The surface that the nanobody covered on its target, a HicB family antitoxin from Acinetobacter, consisted of an exposed strand edge, the faces of two nearby helices and the end of the chain. It offered backbone groups for strand pairing, bordered by a mixture of hydrophobic and charged side chains. All structures and binding effects described here were predicted by computation, and none should be taken as an experimental result.

Target sequence: MIKENLIYPVLKEVDQGMINLHSEDFNITVHVFDEDIIKGISEIKKSIILKMMELSKNNEIIPLPNFKDIKNKEMIYLEINSDFIKANTERVNMTIPKNLLALIDEIGLNRSNYVSNLIWQDIFKKISK

Starting nanobody sequence: EVQLVESGGGVVQPGRSLRLSCAASGFTFSSYAMHWVRQAPGKGLEWIGNIFRDGSTYYNPSLKSLVTISRDDSTNTLYLQMNSLRAEDTAIYYCARAAGYSDYGTIASDYWGKGTLVTVSS

Here is the predicted structure of the unmutated complex.
Amino acid sequence: MIKENLIYPVLKEVDQGMINLHSEDFNITVHVFDEDIIKGISEIKKSIILKMMELSKNNEIIPLPNFKDIKNKEMIYLEINSDFIKANTERVNMTIPKNLLALIDEIGLNRSNYVSNLIWQDIFKKISK
Amino acid sequence: EVQLVESGGGVVQPGRSLRLSCAASGFTFSSYAMHWVRQAPGKGLEWIGNIFRDGSTYYNPSLKSLVTISRDDSTNTLYLQMNSLRAEDTAIYYCARAAGYSDYGTIASDYWGKGTLVTVSS
């Protein structure tokens, strides 16, 4: 599902001295009021990553980059590292205290899903807000 | 479908106060930070401020003394209170749902209302 770094097109428009950065794939717009386009790029990258995490958590499809209708438009191309949102599972060997595993089992949860959700929650806190 | 509908605009005399509302539907309102933005005729967008999920607010420094943003999560409604209105406050006022991290000089949004017109005139 997510394989390597993906490159997403972002429309840059200047309207009445304001810079607008728009991602059609994610329906996200960043308005830059102080002409600091580097800050705007950083903000739209963060916003796209947060949206990717939200879609993944809800088991929704993460849009692939769409390069249609980009002719005659000023585009910025953003490389997004999405390795942290893995679609494929990988078997790993881990040592976890037995009583913690038993607690997961007692509440009826799948061990792998529980751990994956905790990893997601921790990562989301680190890159959000 | 996410919808944001502003209301409360109209013609108002200078010096008066006005409260705008933004009715939200189609999403869990209490889970999102929200923005107010305005656009005066022939000018660009001007960020007014935002309100976070916990009710804390951050304002454009040039407008801080004139505006107050609040939210009522039980009615899914965002509010903008404006005081001591001046002719230069004539604008279309929009609410927007936050799409990510926002900072001084930038806002990230994924849905906007259609706006409500406020005209300040004698």

Residues were numbered sequentially along each chain, without an antibody numbering scheme. In the starting complex, the binder's CDR3 lay along the strand edge, with Gly105, Ile107 and Ser109 pairing backbone to backbone with target Phe33, His31 and Thr29. Leu45, Trp47 and Trp112 of the binder framework covered the patch formed by target Met18, His31 and Phe33. Each candidate was built on, and compared with, the best design up to that point, called the parent sequence.

The first candidate, Ser102 to Tyr in CDR3, was predicted to weaken binding. The serine had only grazed target Glu43, and with tyrosine the binder could not be placed reliably on the target. The aromatic ring may have been too bulky for this part of the loop, although the contacts did not establish a cause.

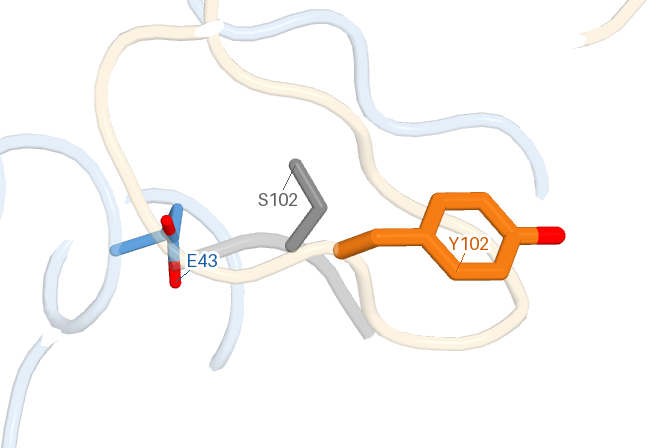
Binder Ser102 to Tyr is shown beside target Glu43, with the old side chain in gray, the new one in orange and the target residue in blue. Only one of the repeated predictions is pictured each time, with dashes for its possible hydrogen bonds; the text follows the consensus of the predictions, so the two can differ.

Mutating Thr106 to Val together with Ser109 to Leu, both in CDR3, was predicted to be harmful. Thr106 had rested against target Lys39, and Ser109 had paired with the backbone of target Thr29. No dependable binding geometry emerged for this candidate, and the comparison could not separate the effects of the two mutations.

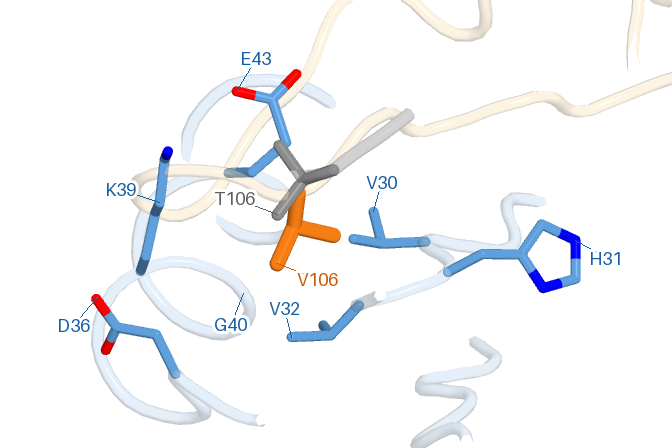
Binder Thr106 to Val is shown near target Val32, Lys39 and Glu43, with the candidate superimposed on the parent's pose.

The CDR3 combination of Gly105 to Thr and Thr106 to Val was expected to enhance affinity greatly. Thr105 kept the backbone pairing with target Phe33 and added a hydrogen bond to target Lys39, while Val106 lay against target Glu43 as well as Lys39. The salt bridge between binder Asp103 and target Lys39 was lost. Both new residues are beta-branched and favor an extended backbone, so they plausibly suited a segment paired with a strand edge. The result also made Leu109 the likelier liability in the preceding candidate. Both mutations entered the parent sequence.

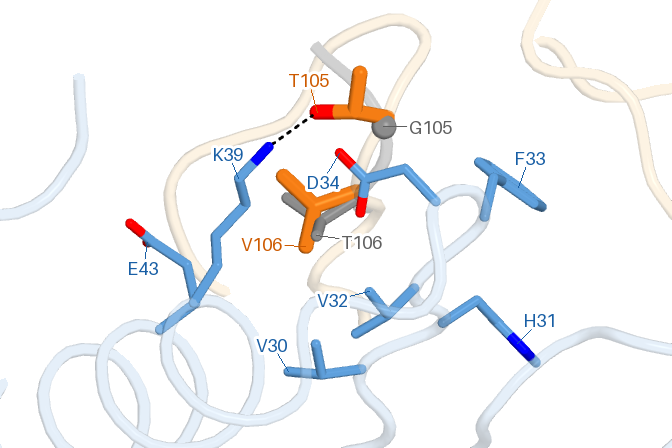
Binder Gly105 to Thr and Thr106 to Val are shown with target Phe33, Asp34, Lys39 and Glu43.

Gly100 to Arg, in CDR3, was predicted to be very harmful. The glycine had made only glancing contact with target Ser47 and Ser128, and the arginine variant yielded no trustworthy complex. A long, charged side chain may not have fitted there, or the loop may have needed a backbone conformation that glycine adopts more easily.

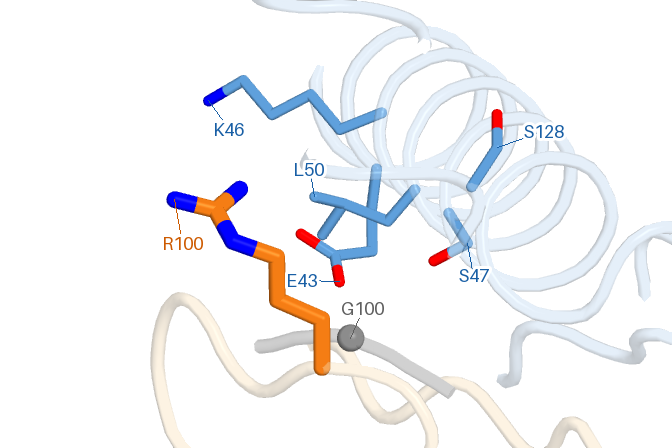
Binder Gly100 to Arg is shown among target Glu43, Lys46, Ser47, Leu50 and Ser128.

A candidate carrying Tyr32 to Thr in CDR1 and Arg97 to Lys in CDR3 underperformed in silico by a wide margin. Tyr32 had formed a hydrogen bond with target Glu54, and Arg97 had sat near the similarly charged target Lys51. The new complex was too uncertain to interpret, but threonine was probably too short to reach the glutamate, and lysine would have preserved the positive charge beside target Lys51.

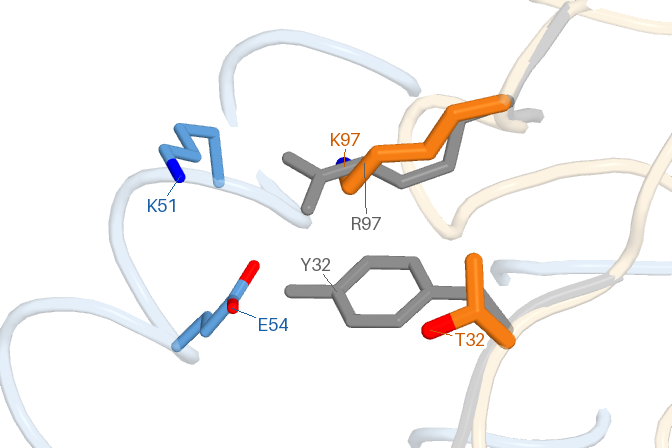
Binder Tyr32 to Thr and Arg97 to Lys are overlaid on the parent's pose beside target Lys51 and Glu54.

Ala108 to Thr, in CDR3, was predicted to strengthen binding. Whereas alanine had only brushed target Thr29, Val30 and Ser47, threonine settled against Val30. Elsewhere, binder Gly44 lost its backbone hydrogen bond to target Gln16. The modestly larger side chain appeared to fill spare room beside the target strand, and it was retained in the parent sequence.

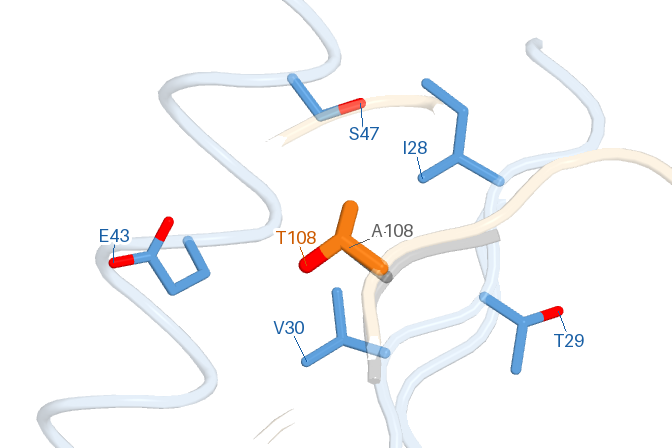
Binder Ala108 to Thr is shown with target Thr29, Val30, Glu43 and Ser47.

Pairing Ala99 to Glu with Thr105 to Val in CDR3 was expected to reduce affinity sharply. Ala99 had contacted target Ile28 and made a backbone hydrogen bond to target Ser47, while Thr105 had bonded to target Phe33 and Lys39. No reliable arrangement was found for the candidate. Glutamate would have brought a charge next to a hydrophobic residue, and valine lacks the hydroxyl available for bonding to the lysine, so either mutation could have been responsible.

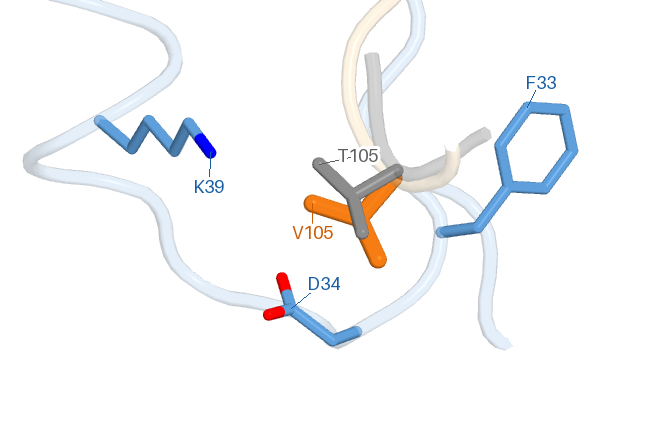
Binder Thr105 to Val is shown beside target Phe33, Asp34 and Lys39.

The CDR3 mutation Ser102 to Gln was predicted to weaken binding severely. The serine had no persistent target contact in the parent sequence, and the glutamine variant had no well-defined position on the target, so contacts did not explain the result. Taken with the tyrosine variant, it suggested that the loop itself preferred a small residue here.

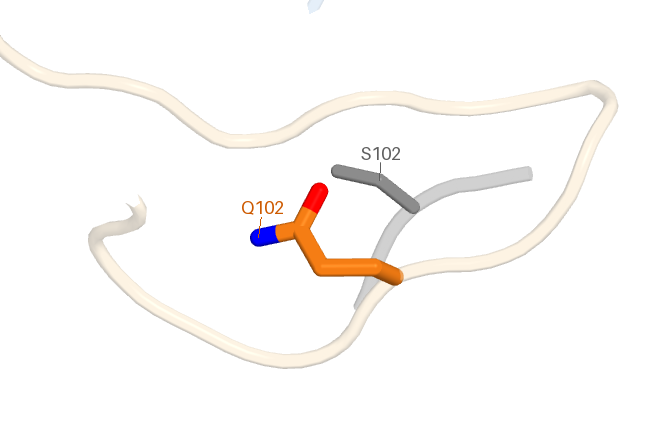
Binder Ser102 to Gln is shown with no target residue close enough to be drawn.

With Thr108 mutated to His in CDR3, the binder greatly underperformed the parent sequence in silico. Threonine had fitted against target Val30, whereas histidine left the binding mode unresolved. A space that accommodated alanine and favored threonine may have been too confined for an imidazole ring.

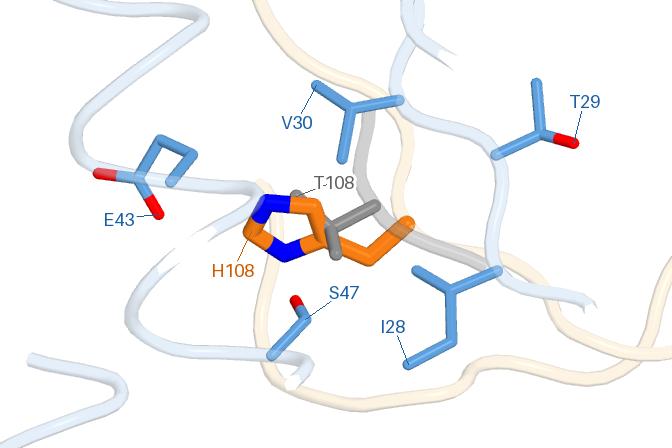
Binder Thr108 to His is shown with target Ile28, Val30, Glu43 and Ser47.

Gly100 to Ala and Ile107 to Val, introduced together in CDR3, were predicted to be highly harmful. Gly100 had lightly touched target Ser128, and Ile107 had lain against target His31 and Phe33 while pairing with the His31 backbone. Although both mutations were conservative, the complex could no longer be modelled with confidence. Reduced backbone freedom at position 100 and poorer packing at position 107 were both possible causes.

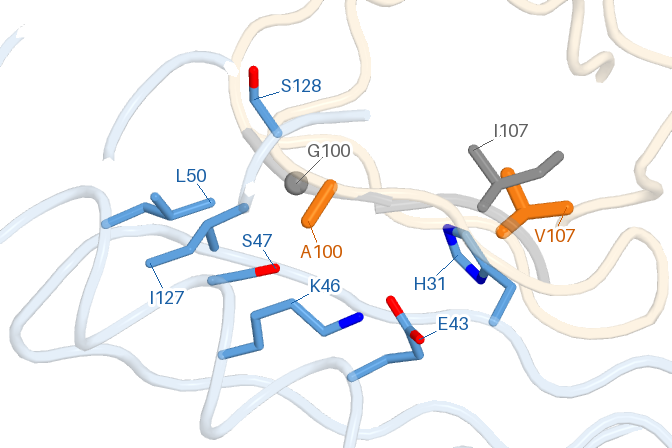
Binder Gly100 to Ala and Ile107 to Val are shown with target His31, Ser47 and Ser128.

The candidate combining Asn50 to Tyr in CDR2 with Asp110 to His in CDR3 was expected to reduce affinity substantially. Asn50 had made no lasting contact with the target, while Asp110 had formed a backbone hydrogen bond to target Asn27. The new contacts could not be determined. Tyrosine might have crowded neighboring binder residues, or histidine might have disturbed the end of the paired segment.

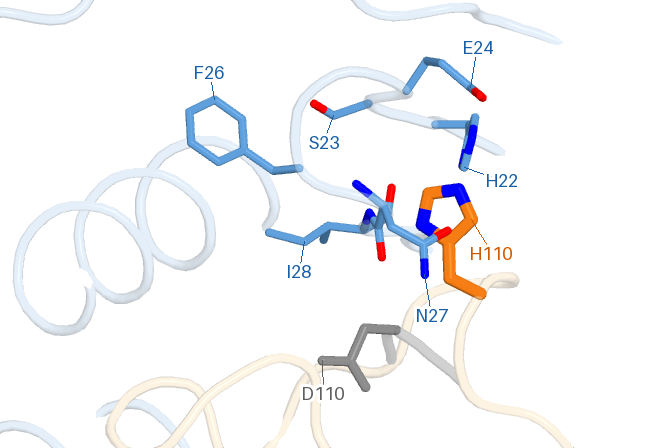
Binder Asp110 to His is superimposed on the parent's pose near target Glu24, Phe26, Asn27 and Ile28.

Tyr101 to His with Ile107 to Leu, both in CDR3, was predicted to weaken binding greatly. Tyr101 had leaned on target Glu43 and Lys129, and Ile107 on target His31 and Phe33, but the candidate gave no convincing complex. Histidine offers a smaller ring, and leucine lacks the beta-branching that suits a strand, although neither effect was tested alone.

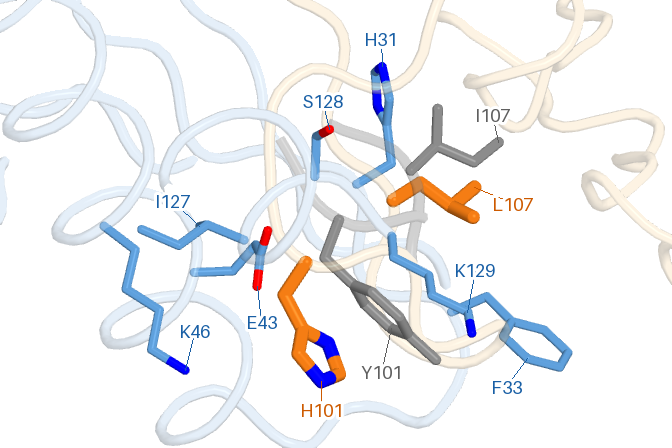
Binder Tyr101 to His and Ile107 to Leu are shown with target His31, Phe33, Glu43 and Lys129.

In CDR2, Phe52 to Tyr together with Arg53 to Ser was predicted to be helpful. Tyr52 preserved the ring's contact with target Lys129, the C-terminal residue, and added a hydrogen bond to its backbone. Arg53 had lacked a stable contact, and Ser53 only skimmed target Lys125. Binder Gly44 regained its bond to target Gln16, while binder Ala99 and Ile107 lost their packing against target Ile28 and His31, respectively. The added hydroxyl may have helped, as may the removal of a positive charge near the target's lysine-rich end. Both mutations were carried into the parent sequence.

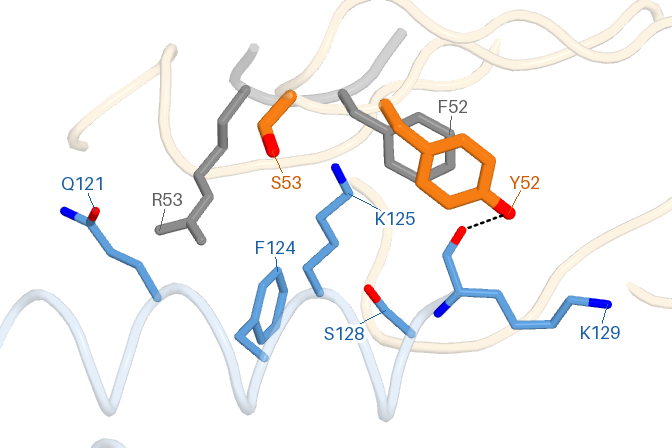
Binder Phe52 to Tyr and Arg53 to Ser are shown with target Phe124, Lys125, Ser128 and Lys129.

A candidate with Tyr101 to Gly and Thr108 to Ile in CDR3 underperformed heavily in silico. Ile108 kept the contact with target Val30 and also reached target Glu43. Gly101, however, only grazed target Glu43, Ile127 and Lys129, where tyrosine had packed against Glu43. Losing the ring may have left a gap and loosened the loop, though a penalty from the larger residue at position 108 could not be excluded.

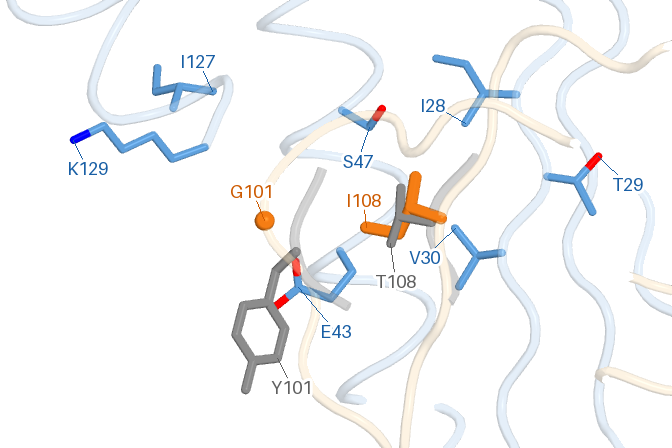
Binder Tyr101 to Gly and Thr108 to Ile are shown with target Val30, Glu43, Ile127 and Lys129.

The CDR3 mutations Ala98 to Arg and Asp110 to Glu were together expected to reduce affinity. Arg98 formed a hydrogen bond to the backbone of target Ser128, where alanine had made no regular contact. Glu110 retained the backbone bond to target Asn27 and added a salt bridge with target Lys51. Binder Ala99 recovered its contact with target Ile28, while binder Gly44 lost its bond to target Gln16. These mostly favorable changes did not account for the outcome, which may have reflected the cost of ordering and desolvating long, charged side chains.

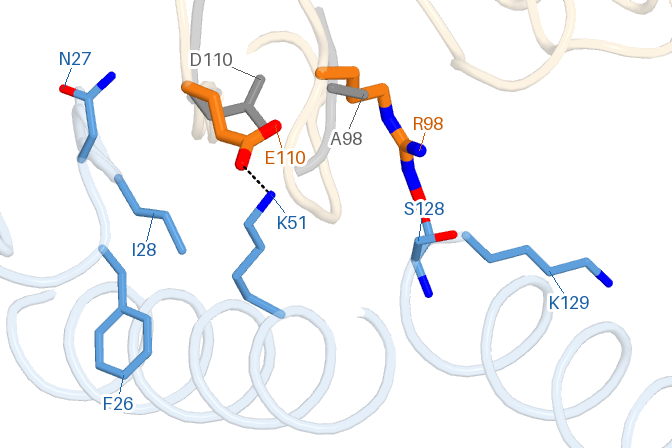
Binder Ala98 to Arg and Asp110 to Glu are shown with target Asn27, Lys51 and Ser128.

Ala99 to Trp combined with Ile107 to His, also in CDR3, was predicted to be strongly harmful. Trp99 kept the backbone hydrogen bond to target Ser47, also bonded to that residue's backbone, and spread over target Ile28, Ser47, Leu50, Lys51, Glu54 and Phe124. His107 preserved the pairing with target His31 and the packing against target Phe33. Binder Trp47 replaced Leu45 against Phe33, and binder Val106 gained contact with target Glu43. The broader interface offered no clear explanation, but tryptophan may have strained the fit, or histidine may have been too polar for its site.

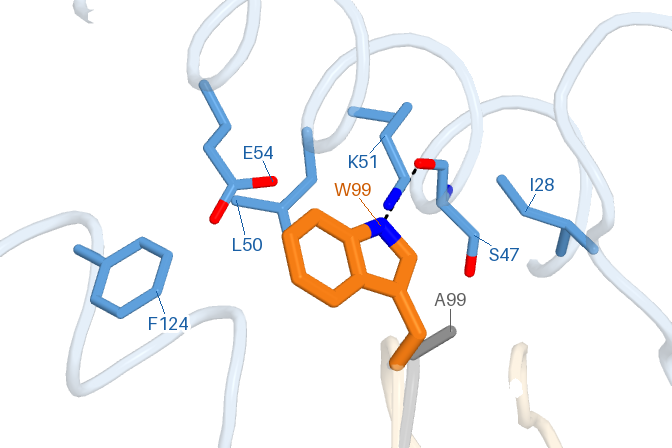
Binder Ala99 to Trp is shown among target Ile28, Ser47, Leu50, Lys51, Glu54 and Phe124.

The best design of the series carried Phe52 to Tyr, Arg53 to Ser, Gly105 to Thr, Thr106 to Val and Ala108 to Thr. It far outperformed the starting sequence in silico, and its interface was modelled with confidence.

Final nanobody sequence: EVQLVESGGGVVQPGRSLRLSCAASGFTFSSYAMHWVRQAPGKGLEWIGNIYSDGSTYYNPSLKSLVTISRDDSTNTLYLQMNSLRAEDTAIYYCARAAGYSDYTVITSDYWGKGTLVTVSS

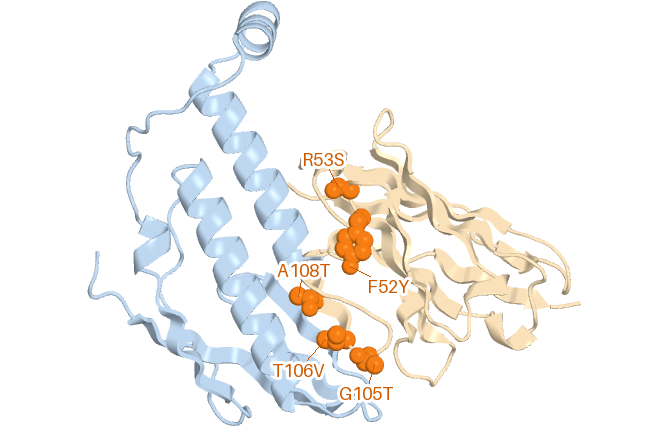
The whole final complex is shown with the target in pale blue, the binder in pale orange and the side chains that differ from the start as orange spheres.

Overall, the predictions favored a binder whose CDR3 extended the target's sheet, with positions 105, 107 and 109 pairing with target Phe33, His31 and Thr29. The preferred side chains along this segment were mostly beta-branched: threonine at 105 to hydrogen-bond with target Lys39, valine at 106 to lie against the same lysine, isoleucine at 107 against target Phe33 and threonine at 108 against target Val30. Binder Leu45 and Trp112 supplied hydrophobic cover alongside. Around this core, the favored design placed tyrosines at 32, 52 and 101, which met target Glu54, Lys129 and Glu43, respectively.

The predictions disfavored larger replacements for binder Gly100 and Ser102, and a histidine ring at 108. Candidates that enlarged binder Ala98, Ala99 or Ser109, or replaced Tyr32, Tyr101, Ile107 or Asp110, also fared worse, although each carried a second mutation. On this surface, predicted affinity benefited from small adjustments that preserved the strand pairing, while candidates with bulky or long, charged substitutions ranked lower even when they added contacts.